Scientist: The target is a caspase recruitment domain from Popillia japonica: MDIKQVLTLRNLHSNIVHQCNFQMLLPHLMEHCVFSREDYPLCHKNGIHLGDEILFVLPTKGPQAFNHFVRALEETKQQNIADHIMKTLNEF

The starting nanobody, numbered sequentially along its chain, is: QVQLVESGGGLVQTGGSLRLSCAASGRTFSLISMGWFRQAPGKEREFVSSIESDGSRTFYANSVKGRFTISRDNAKNTVYLQMNSLKAEDTAVYYCAALVDFGYGGEIRLAVLYWGQGTQVTVSS

Co-folded model of the target and the binder:
Amino acid sequence: MDIKQVLTLRNLHSNIVHQCNFQMLLPHLMEHCVFSREDYPLCHKNGIHLGDEILFVLPTKGPQAFNHFVRALEETKQQNIADHIMKTLNEF
Amino acid sequence: QVQLVESGGGLVQTGGSLRLSCAASGRTFSLISMGWFRQAPGKEREFVSSIESDGSRTFYANSVKGRFTISRDNAKNTVYLQMNSLKAEDTAVYYCAALVDFGYGGEIRLAVLYWGQGTQVTVSS
């Protein structure tokens, strides 16, 4: 992921974790290989929230991971979150 | 993209000192944390030190605390590792890393965005 994309997710981390339905995102994220079964062991550690784990691994999932995450939000009717992310990115 | 170029590695005697440098490309250097990792032969890569984007906080592995000092110069897009009182167990390839901290509740959780190529440090008797 590009640095500005990573920092956008970092700056909005609390907002995304509290507002987003990550369970609806999982099938879309797994279909595009930006979250996998190998990432699940991280979720079992010390009660880490699924959203915290997804946002932590996304930067490691290649140059298209940000776009896949935003598209997953759009495809799961979470457009308000997708719009907030894109607005924040564009303000860089 | 960010490119990281390390320098300053080499051969040094036990008790000696080296200063590693890592030059970063791009205008986003002042926005990110930087760190050093090392990998000895046959071992996993391990954390050595990190510094926050504004230099306000530094962190050290217990094995290097008191001997190594991390610093940064945002005007030069450069991070440094001053290594003093070197021991044979410090022999490793040292990697510069660009980092983002995703930690919450006082925990540190570092995501590595970019790695340098590594520089060899060898400590001999």
């Amino acid at each position: 992921m590009d640095i500005k994309q990573v920092l956008t997710l970092r700056n909005l981390h609390s907002n995304i974790v509290h507002q987003c339905n990550f369970q609806m995102l999982l099938p879309h994220l797994m279909e595009h290989c930006v979250f996998s079964r190998e990432d699940y062991p991280l979720c079992h550690k010390n009660g880490i929230h699924l959203g915290d784990e997804i946002l932590f691994v996304l930067p490691t999932k290649g140059p298209q991971a940000f776009n896949h995450f935003v598209r997953a939000l759009e495809e799961t009717k979470q457009q308000n979150i997708a719009d907030h992310i894109m607005k924040t990115l564009n303000e860089f | 993209q960010v490119q990281l170029v390390e320098s300053g590695g080499g051969l040094v005697q036990t008790g000696g000192s080296l200063r590693l440098s890592c030059a970063a490309s791009g205008r986003t250097f002042s926005l990110i944390s930087m760190g050093w990792f090392r990998q000895a032969p046959g071992k996993e890569r391990e954390f050595v030190s990190s510094i926050e984007s504004d230099g306000s906080r530094t962190f050290y592995a217990n094995s290097v605390k008191g001997r190594f000092t991390i610093s940064r110069d945002n005007a030069k897009n450069t991070v440094y590792l001053q290594m003093n009182s070197l021991k044979a167990e410090d022999t490793a390839v040292y990697y510069c890393a660009a980092l983002v901290d995703f930690g919450y509740g006082g925990e540190i959780r570092l995501a590595v965005l970019y790695w340098g190529q590594g520089t060899q440090v060898t400590v001999s008797s």

Colleague: Every structure and outcome here is computed, and none is measured.

Scientist: What do S33D in the nanobody's CDR1 and A111L in its CDR3 do?

Colleague: Together they outperform the start in silico and become the current lead. The start has no reliable placement on the target, but now L111 rests against the target's F56 and P59. Leucine reaches further than alanine and plausibly suits that nonpolar patch. D33 makes no lasting contact, though this round cannot separate the two mutations.

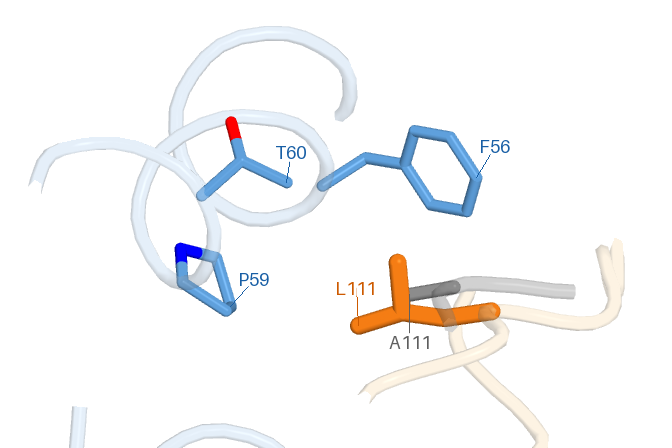
A111L beside target F56, P59 and T60, with the old side chain gray, the new one orange and target residues blue. Throughout, dashed lines are the polar contacts of just the one model drawn; the text follows the consensus of the predictions, so the two can differ.

Scientist: How does L111I compare?

Colleague: It scores below the current lead. Leucine's packing on target F56 and P59 gives way to an uncertain binding mode. Isoleucine is similarly hydrophobic but branches nearer the backbone, so shape probably matters here.

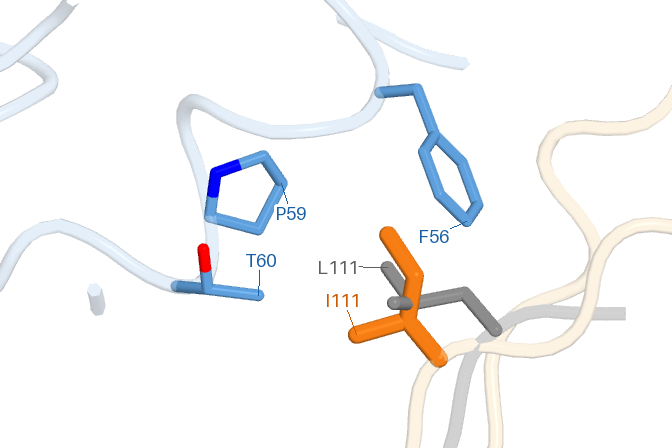
L111I with target F56, P59 and T60.

Scientist: And F102Y, also in CDR3?

Colleague: That is predicted to impair binding severely. F102 nestles among the target's helical residues V6, L9, R10, H13, L55 and F56, while the tyrosine variant cannot be placed with confidence. The added hydroxyl may be awkward to fit into this largely nonpolar pocket.

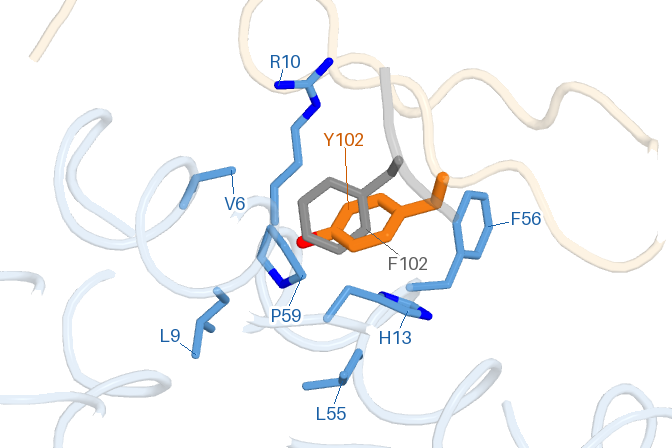
F102Y among target V6, L9, R10, H13, L55 and F56.

Scientist: What about F102N, G103P and Y114F together?

Colleague: The trio scores far below the current lead, with no dependable complex. Asparagine is smaller and more polar than the ring it replaces. Proline lacks a backbone NH and replaces a glycine whose backbone hydrogen-bonds to target H13. Y114 touches target I3 and bonds to the M1 backbone, presumably through the hydroxyl that phenylalanine lacks. The blame cannot be divided from this round.

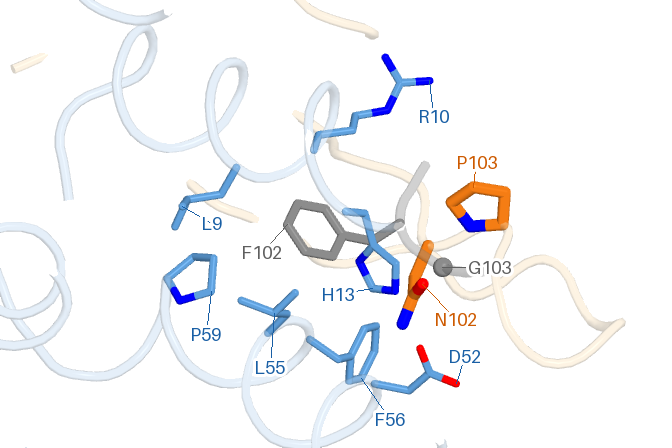
F102N and G103P near target R10, H13, L55 and F56.

Scientist: Suppose F102Y comes with L110M and L111V?

Colleague: The combination underperforms heavily in silico, and its position on the target is unresolved. L110 only grazes target F56, whereas valine shortens the side chain covering F56 and P59. F102Y alone already brings a large drop, so we learn little about its companions.

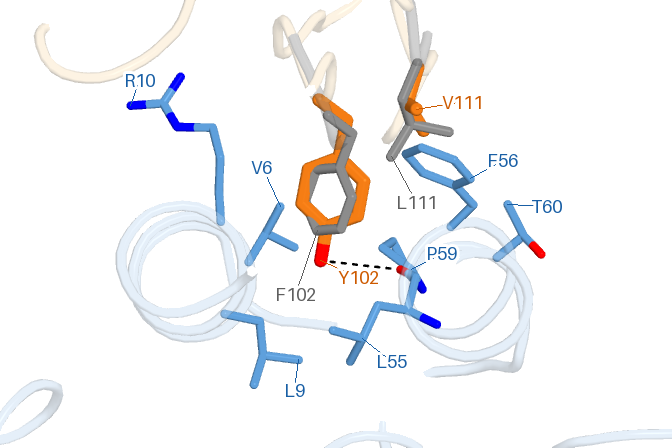
F102Y and L111V with target V6, L55, F56 and P59.

Scientist: And F102Y with I32T in CDR1?

Colleague: This pair is predicted to be very damaging, again without a clear binding mode. Threonine puts a polar group where I32 meets target I3, but F102Y could account for the whole loss.

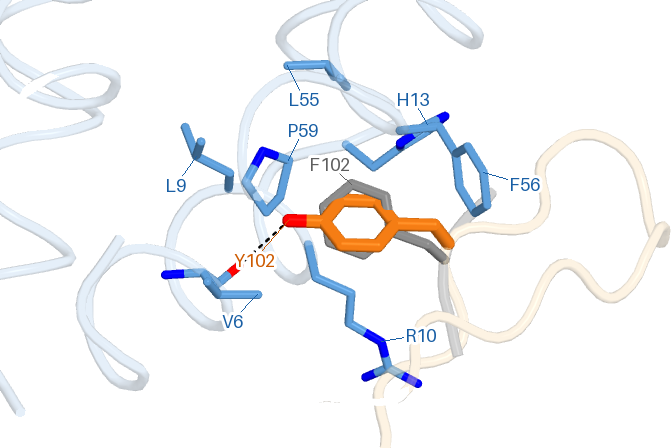
F102Y surrounded by target V6, L9, R10, L55 and F56.

Scientist: How do G103R and L110K fare?

Colleague: They are predicted to be tolerated, scoring about level, so the current lead stays. R103 leans on target H13 in place of glycine's backbone hydrogen bond, and K110 loses the faint touch on F56. The nanobody's Y104 leaves target S14 and H18 to pack against E53 and F56, hydrogen-bonding to E53. These gains and losses may cancel.

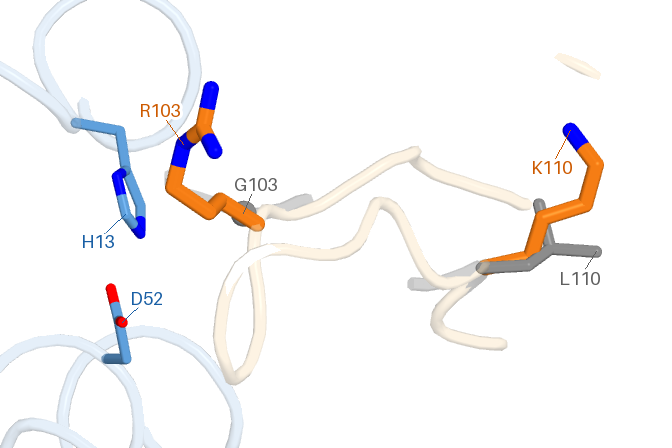
G103R and L110K with target H13 and D52.

Scientist: What happens with T28S in CDR1, plus G103W and Y104E?

Colleague: The design falls far below the current lead in silico, and no convincing complex emerges. Serine drops a methyl group where T28 meets target I3 and K4, while tryptophan adds bulk beside H13. Glutamate replaces a ring that lies against S14, H18 and I48, and its charge could be unwelcome near the target's D52 and E53. Any of these might contribute.

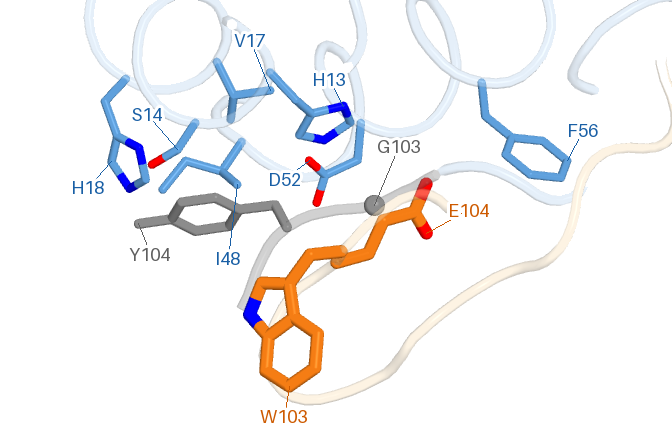
Y104E and G103W near target H13, S14, H18, I48 and D52.

Scientist: What about Y104H with R109L?

Colleague: They are predicted to impair binding greatly, leaving the placement uncertain. The nanobody's R109 forms salt bridges with target D52 and E53 and lies against F56, and leucine cannot supply that charge. Histidine may also fail to reproduce tyrosine's packing and its hydrogen bond to target H18. Neither mutation is isolated here.

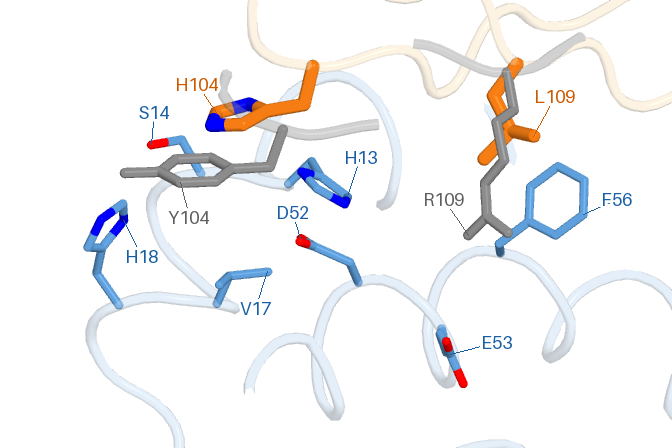
Y104H and R109L with target S14, H18, D52, E53 and F56.

Scientist: And Y104H alongside I32F and V100F?

Colleague: That set scores far below the current lead, with no trustworthy arrangement. I32 fits against target I3, and V100 against V6 and R10, so larger rings could crowd both spots. Y104H is shared with the previous round, which makes it a suspect without proving its role.

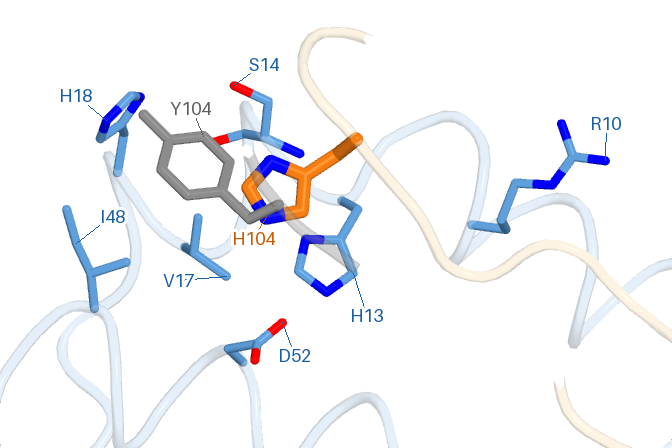
Y104H, with the variant laid onto the earlier design's pose, near target S14, H18 and I48.

Scientist: What does G103P do alone?

Colleague: It outperforms the current lead by a wide margin in silico and takes its place. Proline trades the backbone hydrogen bond to target H13 for packing against that residue. The nanobody's Y104 gives up S14 and its bond to H18, packs on D52 and E53, and hydrogen-bonds to E53, while L31 loses target L7. Arginine at 103 causes a similar tyrosine shift without a net gain, so proline's stiffening of the loop may be what helps. The earlier loss with this proline therefore points toward F102N, Y114F or the combination.

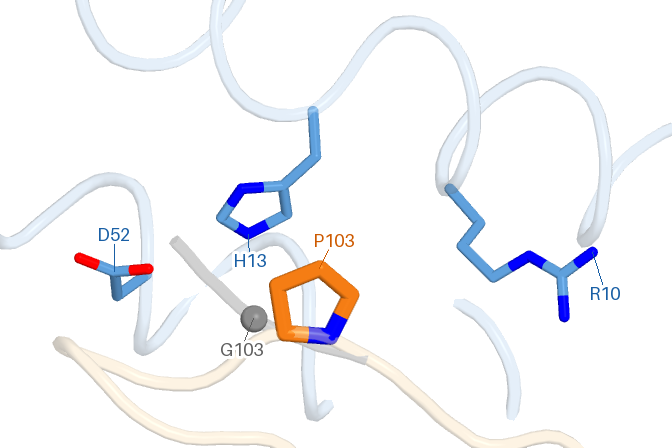
G103P beside target R10, H13 and D52.

Scientist: With proline in place, what about D101N, E107R and I108L?

Colleague: These CDR3 mutations are predicted to be advantageous, and all carry into the current lead. Contacts do not explain the gain: position 101 only brushes target R10 before and after, and neither 107 nor 108 holds a steady contact. The loop becomes more positive, which might suit the target's acidic D52 and E53, but that is conjecture.

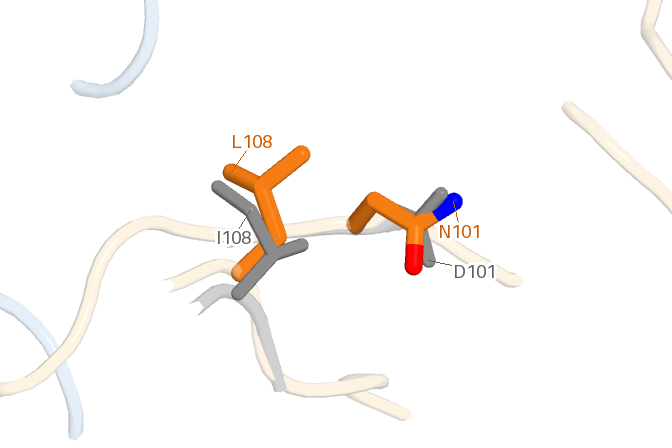
D101N and I108L, with no target residue close enough to be drawn.

Scientist: How about F102Y on this background, with R109M and L111Y?

Colleague: The variant underperforms the current lead in silico, though it keeps a defined pose. Y102 hydrogen-bonds to the target's L55 backbone but loses L9 and H13. Y111 still covers F56 and P59 and adds a bond to the F56 backbone. M109 gives up arginine's contact with F56, and the nanobody's V100 shifts from V6 to R10. The new hydrogen bonds apparently do not repay the lost packing.

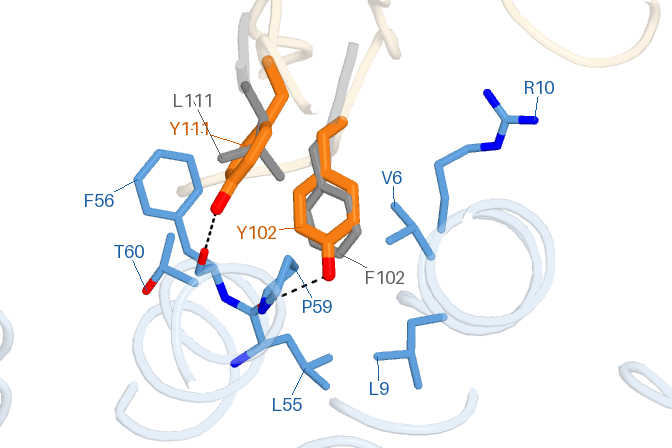
F102Y and L111Y with target V6, R10, L55, F56 and P59.

Scientist: And L110M by itself?

Colleague: It is predicted to be tolerated, with essentially no change, and is not carried forward. Methionine loses leucine's marginal touch on target F56, while the nanobody's L31 picks up L7 and V100 picks up R10. Position 110 seems peripheral.

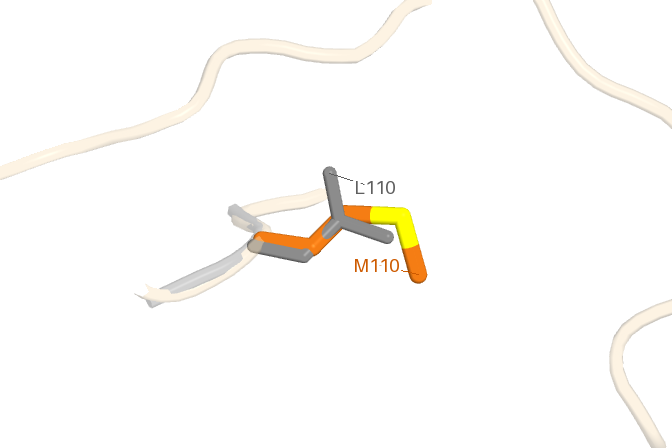
L110M, with no target residue near enough to be shown.

Scientist: What comes of F102D and R109V?

Colleague: They are predicted to be severely damaging, and the binding mode becomes unclear. Aspartate brings a charge to the site of the buried phenyl ring, and valine may be too short to reach target F56 as R109 does. Burying a charge is usually costly, although the pair's effects cannot be separated.

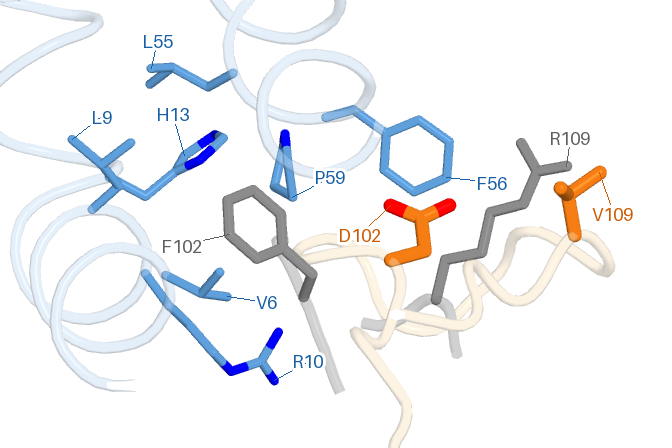
F102D and R109V near target V6, L9, L55 and F56.

Scientist: And I32V with F102A?

Colleague: These score far below the current lead. V32 still touches target I3, but A102 keeps only F56 from the phenylalanine's pocket. The nanobody's L31 gains I3 and L7, and V100 gains R10, without making up the difference. The emptied pocket is the likelier cause.

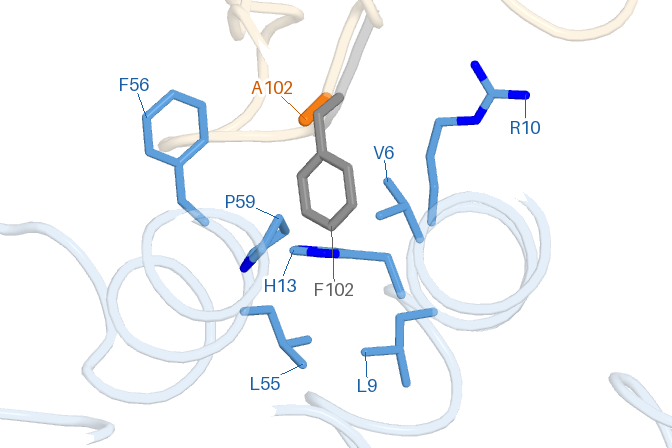
F102A among target V6, L9, R10, H13, L55 and F56.

Scientist: Which design is best overall?

Colleague: The one carrying S33D, D101N, G103P, E107R, I108L and A111L. It far outperforms the start in silico, with moderate confidence in the predicted interface. Its sequence is: QVQLVESGGGLVQTGGSLRLSCAASGRTFSLIDMGWFRQAPGKEREFVSSIESDGSRTFYANSVKGRFTISRDNAKNTVYLQMNSLKAEDTAVYYCAALVNFPYGGRLRLLVLYWGQGTQVTVSS

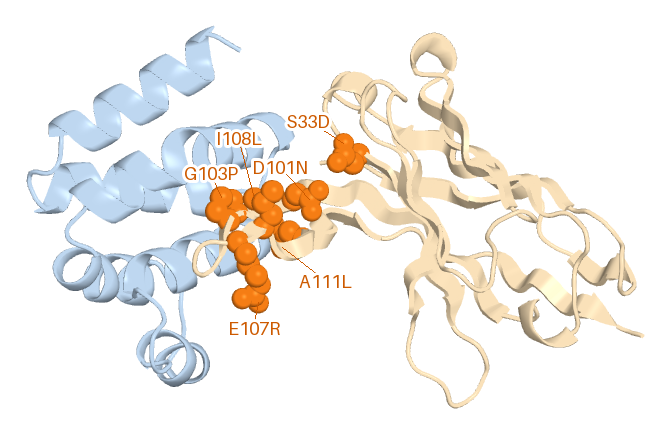
The final complex, with the target pale blue, the nanobody pale orange and side chains that differ from the start as orange spheres.

Scientist: What does this target want from a binder?

Colleague: The predictions favor a hydrophobic CDR3 core, with phenylalanine at 102 filling the pocket formed by target V6, L9, R10, H13, L55 and F56. Beside it they favor a rigid proline at 103 against R10 and H13, and leucine at 111 over F56 and P59.

Other contacts are worth preserving, though none is tested alone. The nanobody's Y104 hydrogen-bonds to target E53, the G105 backbone bonds to D52, and R109 rests on F56. Small to medium nonpolar side chains, V100 and L113, cover target V6. Near the target's N-terminus, the nanobody's V2, T28, I32 and Y114 gather around I3, T28 and L31 meet K4, and Y114 bonds to the M1 backbone.

Position 110 appears to have room for variation. The predictions argue against tyrosine at 102 and isoleucine at 111 and, less directly, against small or charged residues at 102 or replacing Y104 and R109.